User: The target is a dynein light chain from Chelicerata: MLHFMFSAFRHKQHSTADHRRYSLTATSTLTEEDVIRNELKIQAAEMPHHMQKFAIKSASQACHIFTTEKHIAESIKQDFDSAFKPTWHCIVGRNWGSCVTHSKHCYIRLLFKDLTILLYKSSSYRIH

The starting binder is a nanobody, numbered sequentially along its chain: EVQLVESGGGLVQAGGSLRLSCVASGITVRTSGLAWYRQPPGNERDWVATIFRDWISYADSVKGRFTVSRDNAKNTLYLQMNSLEPEDTATYYCWDYQSEIWGQGTLVTVSS

In silico complex, binder last:
């Protein structure tokens, strides 16, 4: 259901209680900075910075909306296929390795809690 | 066939404003991932801003001064440029991520 809001933590860290807020991420999405600071890490990227920001936003929204790895991956892939040139692939899960060949500037790996999210375009469609 | 046609460039004094237009055909501006780029004289094209549905992102150098918007009925993308500086002098291009098509560009010159 509702996970939670992000708040301004810019100035108090002493709190011992867990007061993660609340929030729906529906229409009133948190800023990209809030998301990065609180929940998502970029593990590796070969991607323009503005597309990395979109990946973080897309992944954060998907992880807060869907509970299964398949639905999370599908949501992120659909966002990228719609925003940028297809065809993107997305893999979400825990405790696996990956080795892929990807198009130039079309690779990112994110960590959300213990979920690893891999997003890339296959090099099979790359023309040089 | 995708076509993007930029217009609205011109000469303006520092501190002034301009609005650029990019009229699209062959794609739907409402649902497409689109961007503005600019090419300063003698330099490479630099990313300015991207819009996709509700998501908009700006380069740090233009945040707070430039605003992207669109008119879906006219299938047109806009770039409102305020507080222009001489460093904003460039040819401005519209870009469609799906087709990888550029427009022809429109020149903006900001005099000090």
């Amino acid at each position: 259901m509702l996970h939670f809001m992000f708040s301004a933590f810019r100035h108090k860290q002493h709190s011992t209680a867990d007061h993660r807020r609340y929030s729906l991420t529906a229409t009133s999405t948190l800023t990209e900075e809030d998301v990065i600071r609180n929940e998502l890490k970029i593990q590796a990227a070969e991607m323009p910075h503005h597309m990395q920001k979109f990946a973080i936003k897309s992944a954060s929204q998907a992880c807060h909306i869907f509970t299964t790895e398949k639905h999370i991956a599908e949501s992120i892939k659909q966002d990228f296929d719609s925003a940028f040139k297809p065809t993107w692939h997305c893999i979400v899960g825990r405790n696996w390795g990956s080795c892929v060949t990807h198009s130039k500037h079309c690779y990112i790996r994110l960590l959300f809690k213990d979920l690893t999210i891999l997003l890339y375009k296959s090099s099979s469609y790359r023309i040089h | 066939e995708v076509q993007l046609v930029e217009s609205g460039g011109g000469l303006v004094q520092a501190g002034g404003s301009l609005r650029l237009s990019c009229v699209a055909s062959g794609i739907t501006v409402r649902t497409s991932g689109l961007a503005w780029y600019r090419q300063p004289p003698g330099n490479e094209r630099d990313w300015v801003a991207t819009i996709f549905r509700d998501w908009i992102s700006y380069a740090d150098s233009v945040k707070g001064r430039f605003t992207v918007s669109r008119d879906n009925a006219k299938n047109t993308l806009y770039l409102q440029m305020n507080s222009l500086e001489p460093e904003d002098t460039a040819t401005y291009y519209c870009w469609d991520y799906q087709s990888e098509i550029w427009g022809q560009g429109t020149l903006v010159t900001v005099s000090s």

Where do they meet?

Expert: At the target's helical residues H50, K53, F54, K57, D79 and D81 through F84, plus loop residues K85 and P86. Every structure and binding outcome here is a computed prediction rather than a measurement. The starting nanobody is the baseline until a better mutant replaces it.

User: Could F52L/Y97L tighten the binder's hold?

Expert: No, the predicted hold is far looser, with no reliable pose. In the baseline, CDR2's F52 rests on target F54, S82 and A83, while CDR3's Y97 hydrogen-bonds to target H50 and touches F84. Leucines may be too small here.

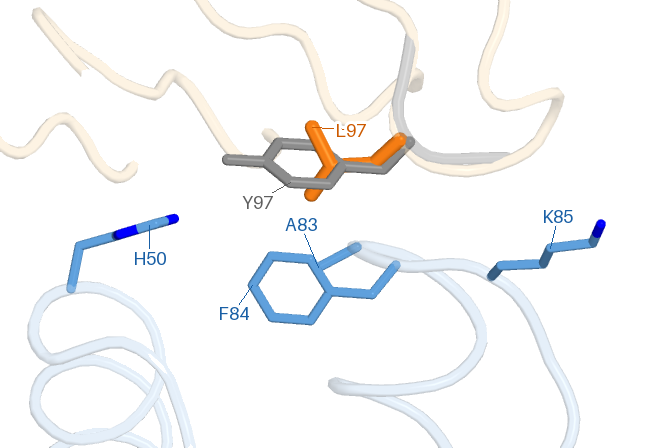
Y97L overlaid on the baseline pose near target H50 and F84, with old side chains gray, new ones orange and target residues blue. Here and below, any dashes link polar atoms that lie close in one sampled model; the discussion ignores those that don't recur across predictions.

User: Does R30S/W55F make it a weaker binder?

Expert: Not weaker, just equivalent in the prediction, so the baseline stays. CDR1 position 30 has no steady contact either way. The smaller ring at 55 trades target H50 and K57 for K53, keeping F54. The pose shifts, and binder R53 and D54 form salt bridges with target D79 and K57, perhaps offsetting the lost packing.

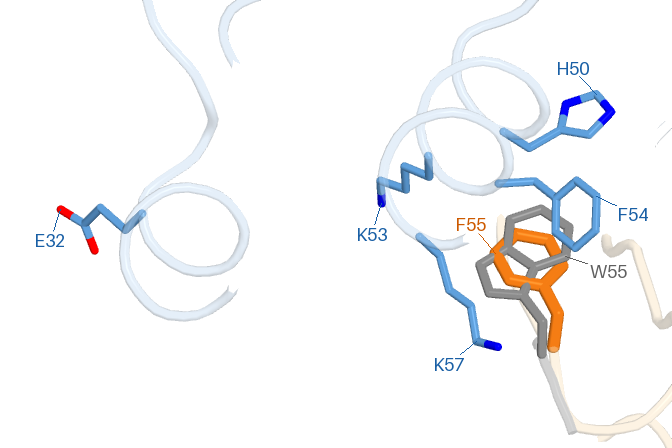
W55F near target H50, K53, F54 and K57.

User: Does G33S/Y97L strengthen binding?

Expert: No, predicted binding gets much weaker, and placement becomes uncertain. Binder G33 only grazes target S82 and A83. Both mutants containing Y97L fare badly, casting suspicion on the loss of tyrosine's ring and hydroxyl.

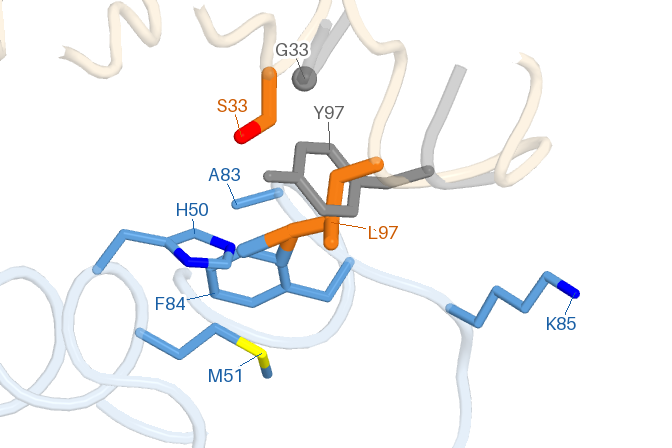
G33S/Y97L near target H50, A83 and F84.

User: What does R53K/E100Y do to binding?

Expert: Decline, predicted to be large, with no dependable pose. Binder R53 has no steady partner in the baseline, but CDR3's E100 forms a salt bridge with target K85, which neutral tyrosine cannot.

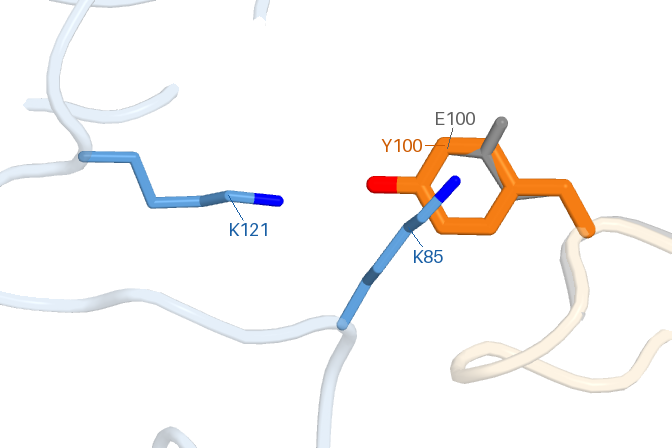
E100Y overlaid on the baseline pose near target K85 and K121.

User: Could T31V/R53H give a firmer grip?

Expert: No, the modelled grip is looser and the pose uncertain. Binder T31 just brushes target S82 and binder R53 holds nothing steadily, so the contacts don't explain this.

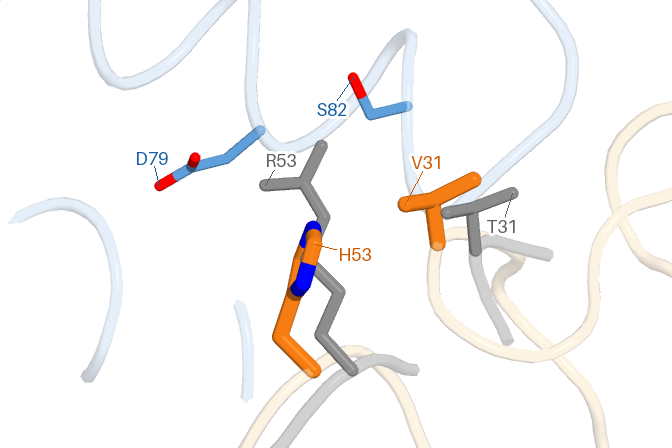
T31V/R53H near target D79 and S82.

User: Is W55Y/Q98L a weaker binder?

Expert: Yes, far weaker by prediction, without a trustworthy pose. Tyrosine shrinks the binder ring lying on target H50, F54 and K57. Leucine cannot reproduce binder Q98's hydrogen bonds to the backbone of target D81, S82 and F84.

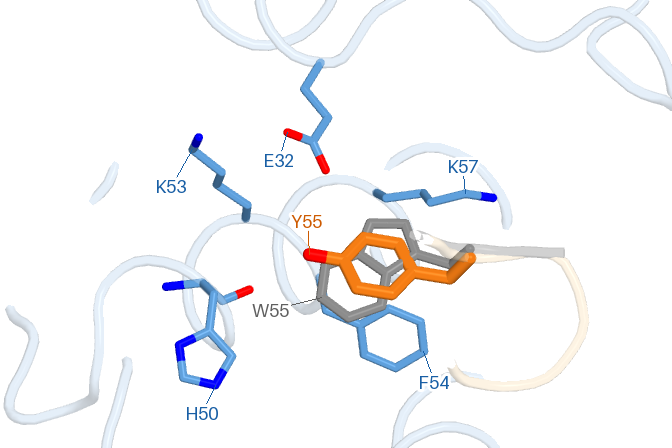
W55Y overlaid on the baseline pose near target H50, F54 and K57.

User: Does R53A/E100D strengthen the hold?

Expert: No, the computed hold weakens sharply, and no clear pose emerges. Aspartate keeps the charge but may be too short to reach target K85. Losing the binder's arginine could also matter.

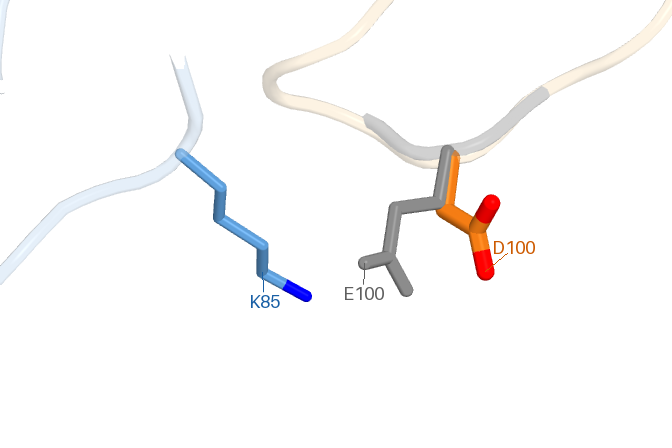
E100D overlaid on the baseline pose near target K85.

User: A verdict on R53M/Q98R?

Expert: Decline, as predicted. Binder M53 finds no steady partner either. Binder R98 reaches target P86, but of glutamine's backbone bonds keeps only the one to D81. The pose shifts and binder W55 leaves target H50. Arginine may be too long for this spot.

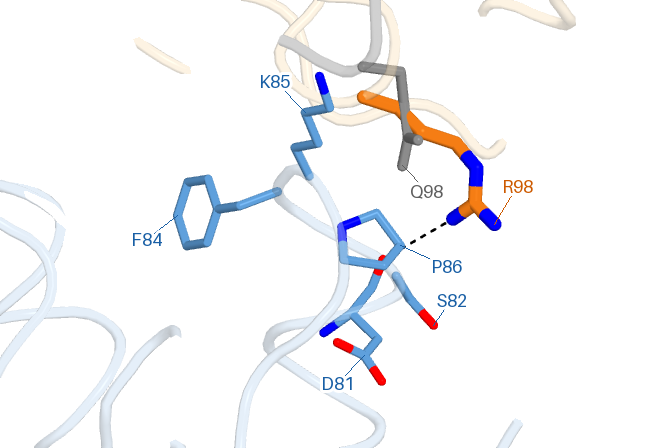
Q98R near target D81, S82, F84 and P86.

User: Could F52L/E100Q tighten the hold?

Expert: No, it is expected to be far looser, with no settled pose. The binder loses both a ring against target F54 and the charge that pairs with target K85; either could be responsible.

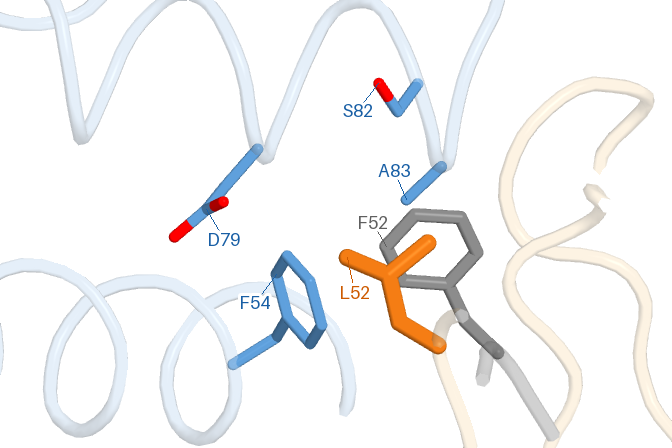
F52L near target F54, S82 and A83.

User: Does G33S/S57D weaken the binder?

Expert: Not weaker; predicted to be far stronger, in fact, and it becomes the baseline. Binder S33 nestles against target A83 and hydrogen-bonds to its backbone. At CDR2 position 57, a serine that skims target H50 and K53 becomes an aspartate salt-bridged to K53, possibly also easing repulsion from binder K63. The pose shifts: binder W55 gains target F84, binder Q98 gains target K85, and binder T50 leaves target H50. The two mutations share the credit.

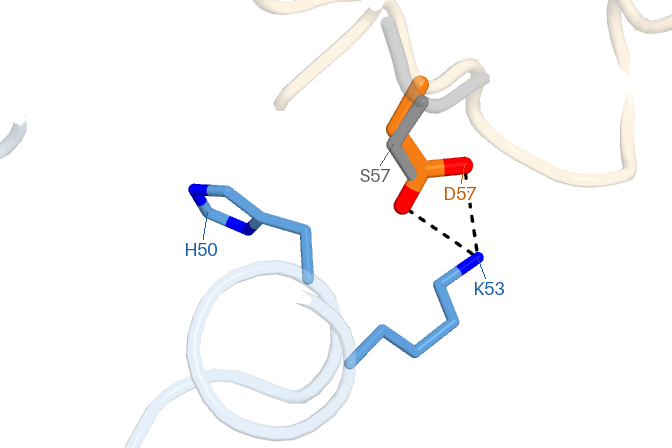
S57D near target H50 and K53.

User: Does R30S/W55F strengthen binding on this baseline?

Expert: Yes, it strengthens predicted binding and is carried forward. Binder S30 still has no steady contact, while F55 trades target K57 and F84 for K53, keeping F54. Binder D54 pairs with target K57, binder D57 settles against target H50, and binder Q98 adds a backbone hydrogen bond to target K85. The same pair is neutral on the starting design, so its benefit seems to depend on S33, D57 or both.

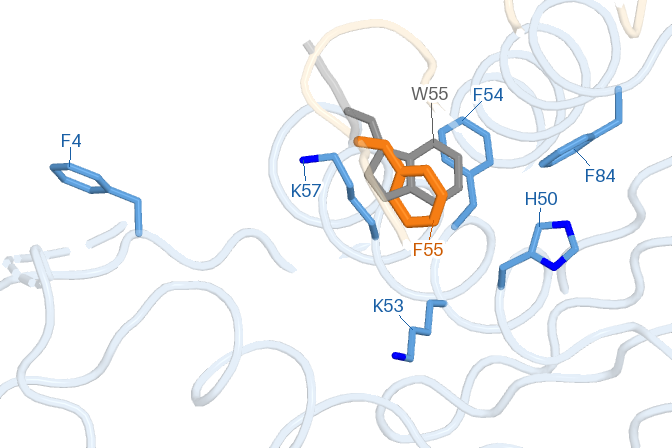
W55F near target K53, F54, K57 and F84.

User: Sum up F55Y/Q98L.

Expert: Decline, in the model. Binder L98 still touches target K85 but loses the hydrogen bonds to D81, S82 and K85. Binder Y55 moves from target K53 to K57, and in the shifted pose binder D54 loses its salt bridge and binder D57 leaves target H50.

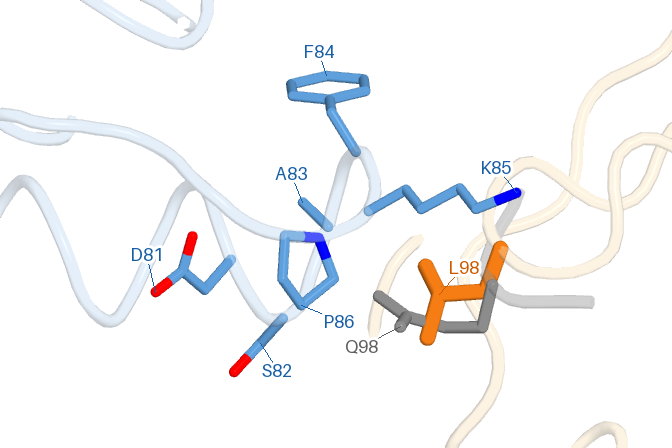
Q98L near target D81, S82 and K85.

User: Could R53H/E100K give a tighter hold?

Expert: No, a much looser one is predicted, with no reliable placement. Binder R53 pairs with target D79 in this baseline, which mostly neutral histidine would do poorly. Lysine at 100 would probably repel target K85.

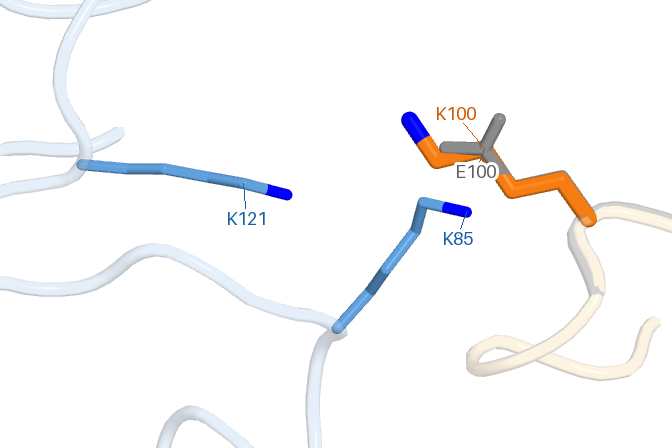
E100K overlaid on the baseline pose near target K85 and K121.

User: Does S33G/R53Y make a weaker binder?

Expert: Yes, much weaker by prediction. Glycine loses the hydrogen bond to target A83, and tyrosine gives up the salt bridge to target D79, merely grazing target Y22. The pose shifts, and binder Q98 lets go of target K85.

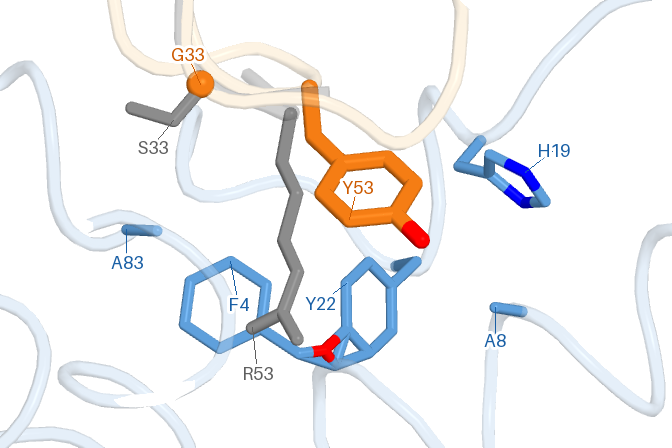
S33G/R53Y near target Y22 and A83, with the old binder overlaid on the new pose.

User: Does F52L/Y97F strengthen the grip?

Expert: No, the computed grip gets far weaker. Binder L52 keeps target F54 but swaps S82 and A83 for F84. Binder F97 still touches target F84 but lacks the hydroxyl to bond with H50. As the pose shifts, binder Q98 exchanges target K85 for the backbone of F84.

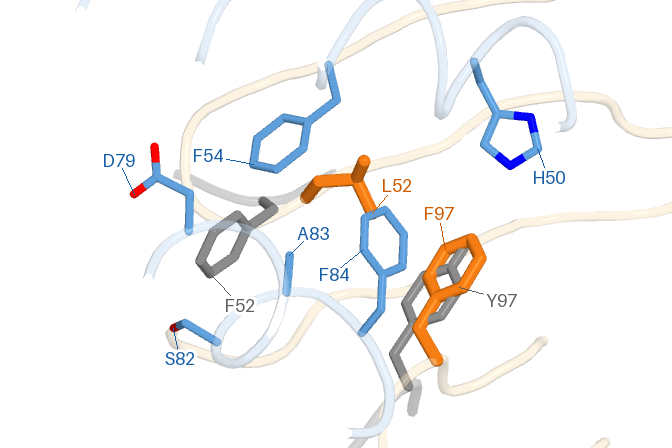
F52L/Y97F near target H50, F54, A83 and F84.

User: And D54K/Y97W?

Expert: Decline, a steep one in the prediction. Reversing the charge at binder 54 removes its salt bridge to target K57. Binder W97 lies against target H50 and F84 without the hydrogen bond, and the shifted pose takes binder F55 off target K53.

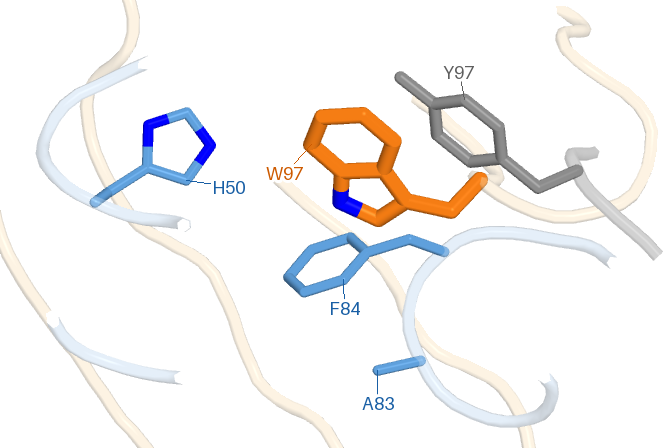
Y97W near target H50, A83 and F84.

User: Could S33D/F55I tighten the hold?

Expert: No, the predicted hold is far looser and the pose unresolved. Aspartate may be too large or too charged beside target A83, and branched isoleucine may fit target K53 and F54 less well than a flat ring.

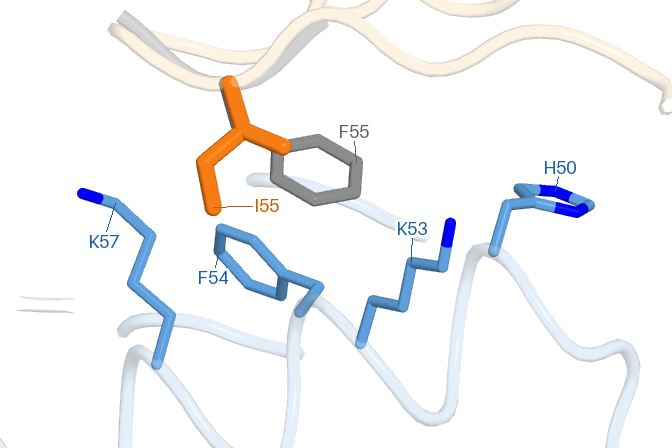
F55I overlaid on the baseline pose near target K53, F54 and K57.

User: Which design is best overall?

Expert: R30S/G33S/W55F/S57D, with a confidently modelled interface and far better predicted binding than the start: EVQLVESGGGLVQAGGSLRLSCVASGITVSTSSLAWYRQPPGNERDWVATIFRDFIDYADSVKGRFTVSRDNAKNTLYLQMNSLEPEDTATYYCWDYQSEIWGQGTLVTVSS

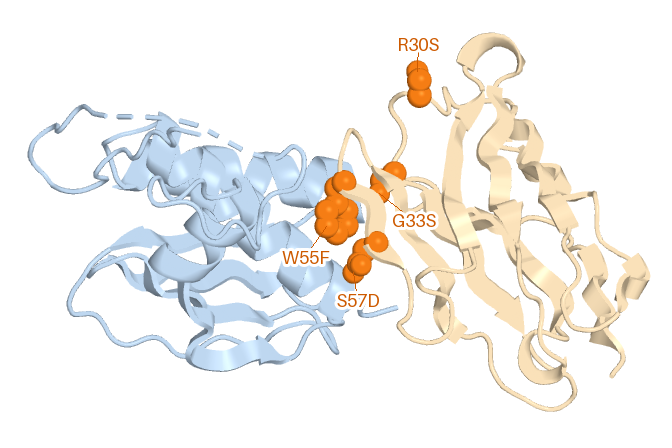
The final complex, with the target pale blue, the binder pale orange and the mutated side chains as orange spheres.

User: What does this target want from a binder?

Expert: The predictions favor aromatic packing surrounded by matched charges. Binder F52 and F55 cover target F54, while binder W47, T50 and Y97 meet target H50, the tyrosine supplying a hydrogen bond. Acidic binder D54 and D57 pair with target K57 and K53, binder E100 lies against target K85, and binder R53 pairs with target D79. A small serine at binder 33 and glutamine at 98 hydrogen-bond to the target backbone between D81 and K85.

They disfavor leucine at binder 52, lysine at 54 or 100, and replacing R53, Y97 or Q98. Every mutant carries two mutations, though, so each single-position preference is an inference.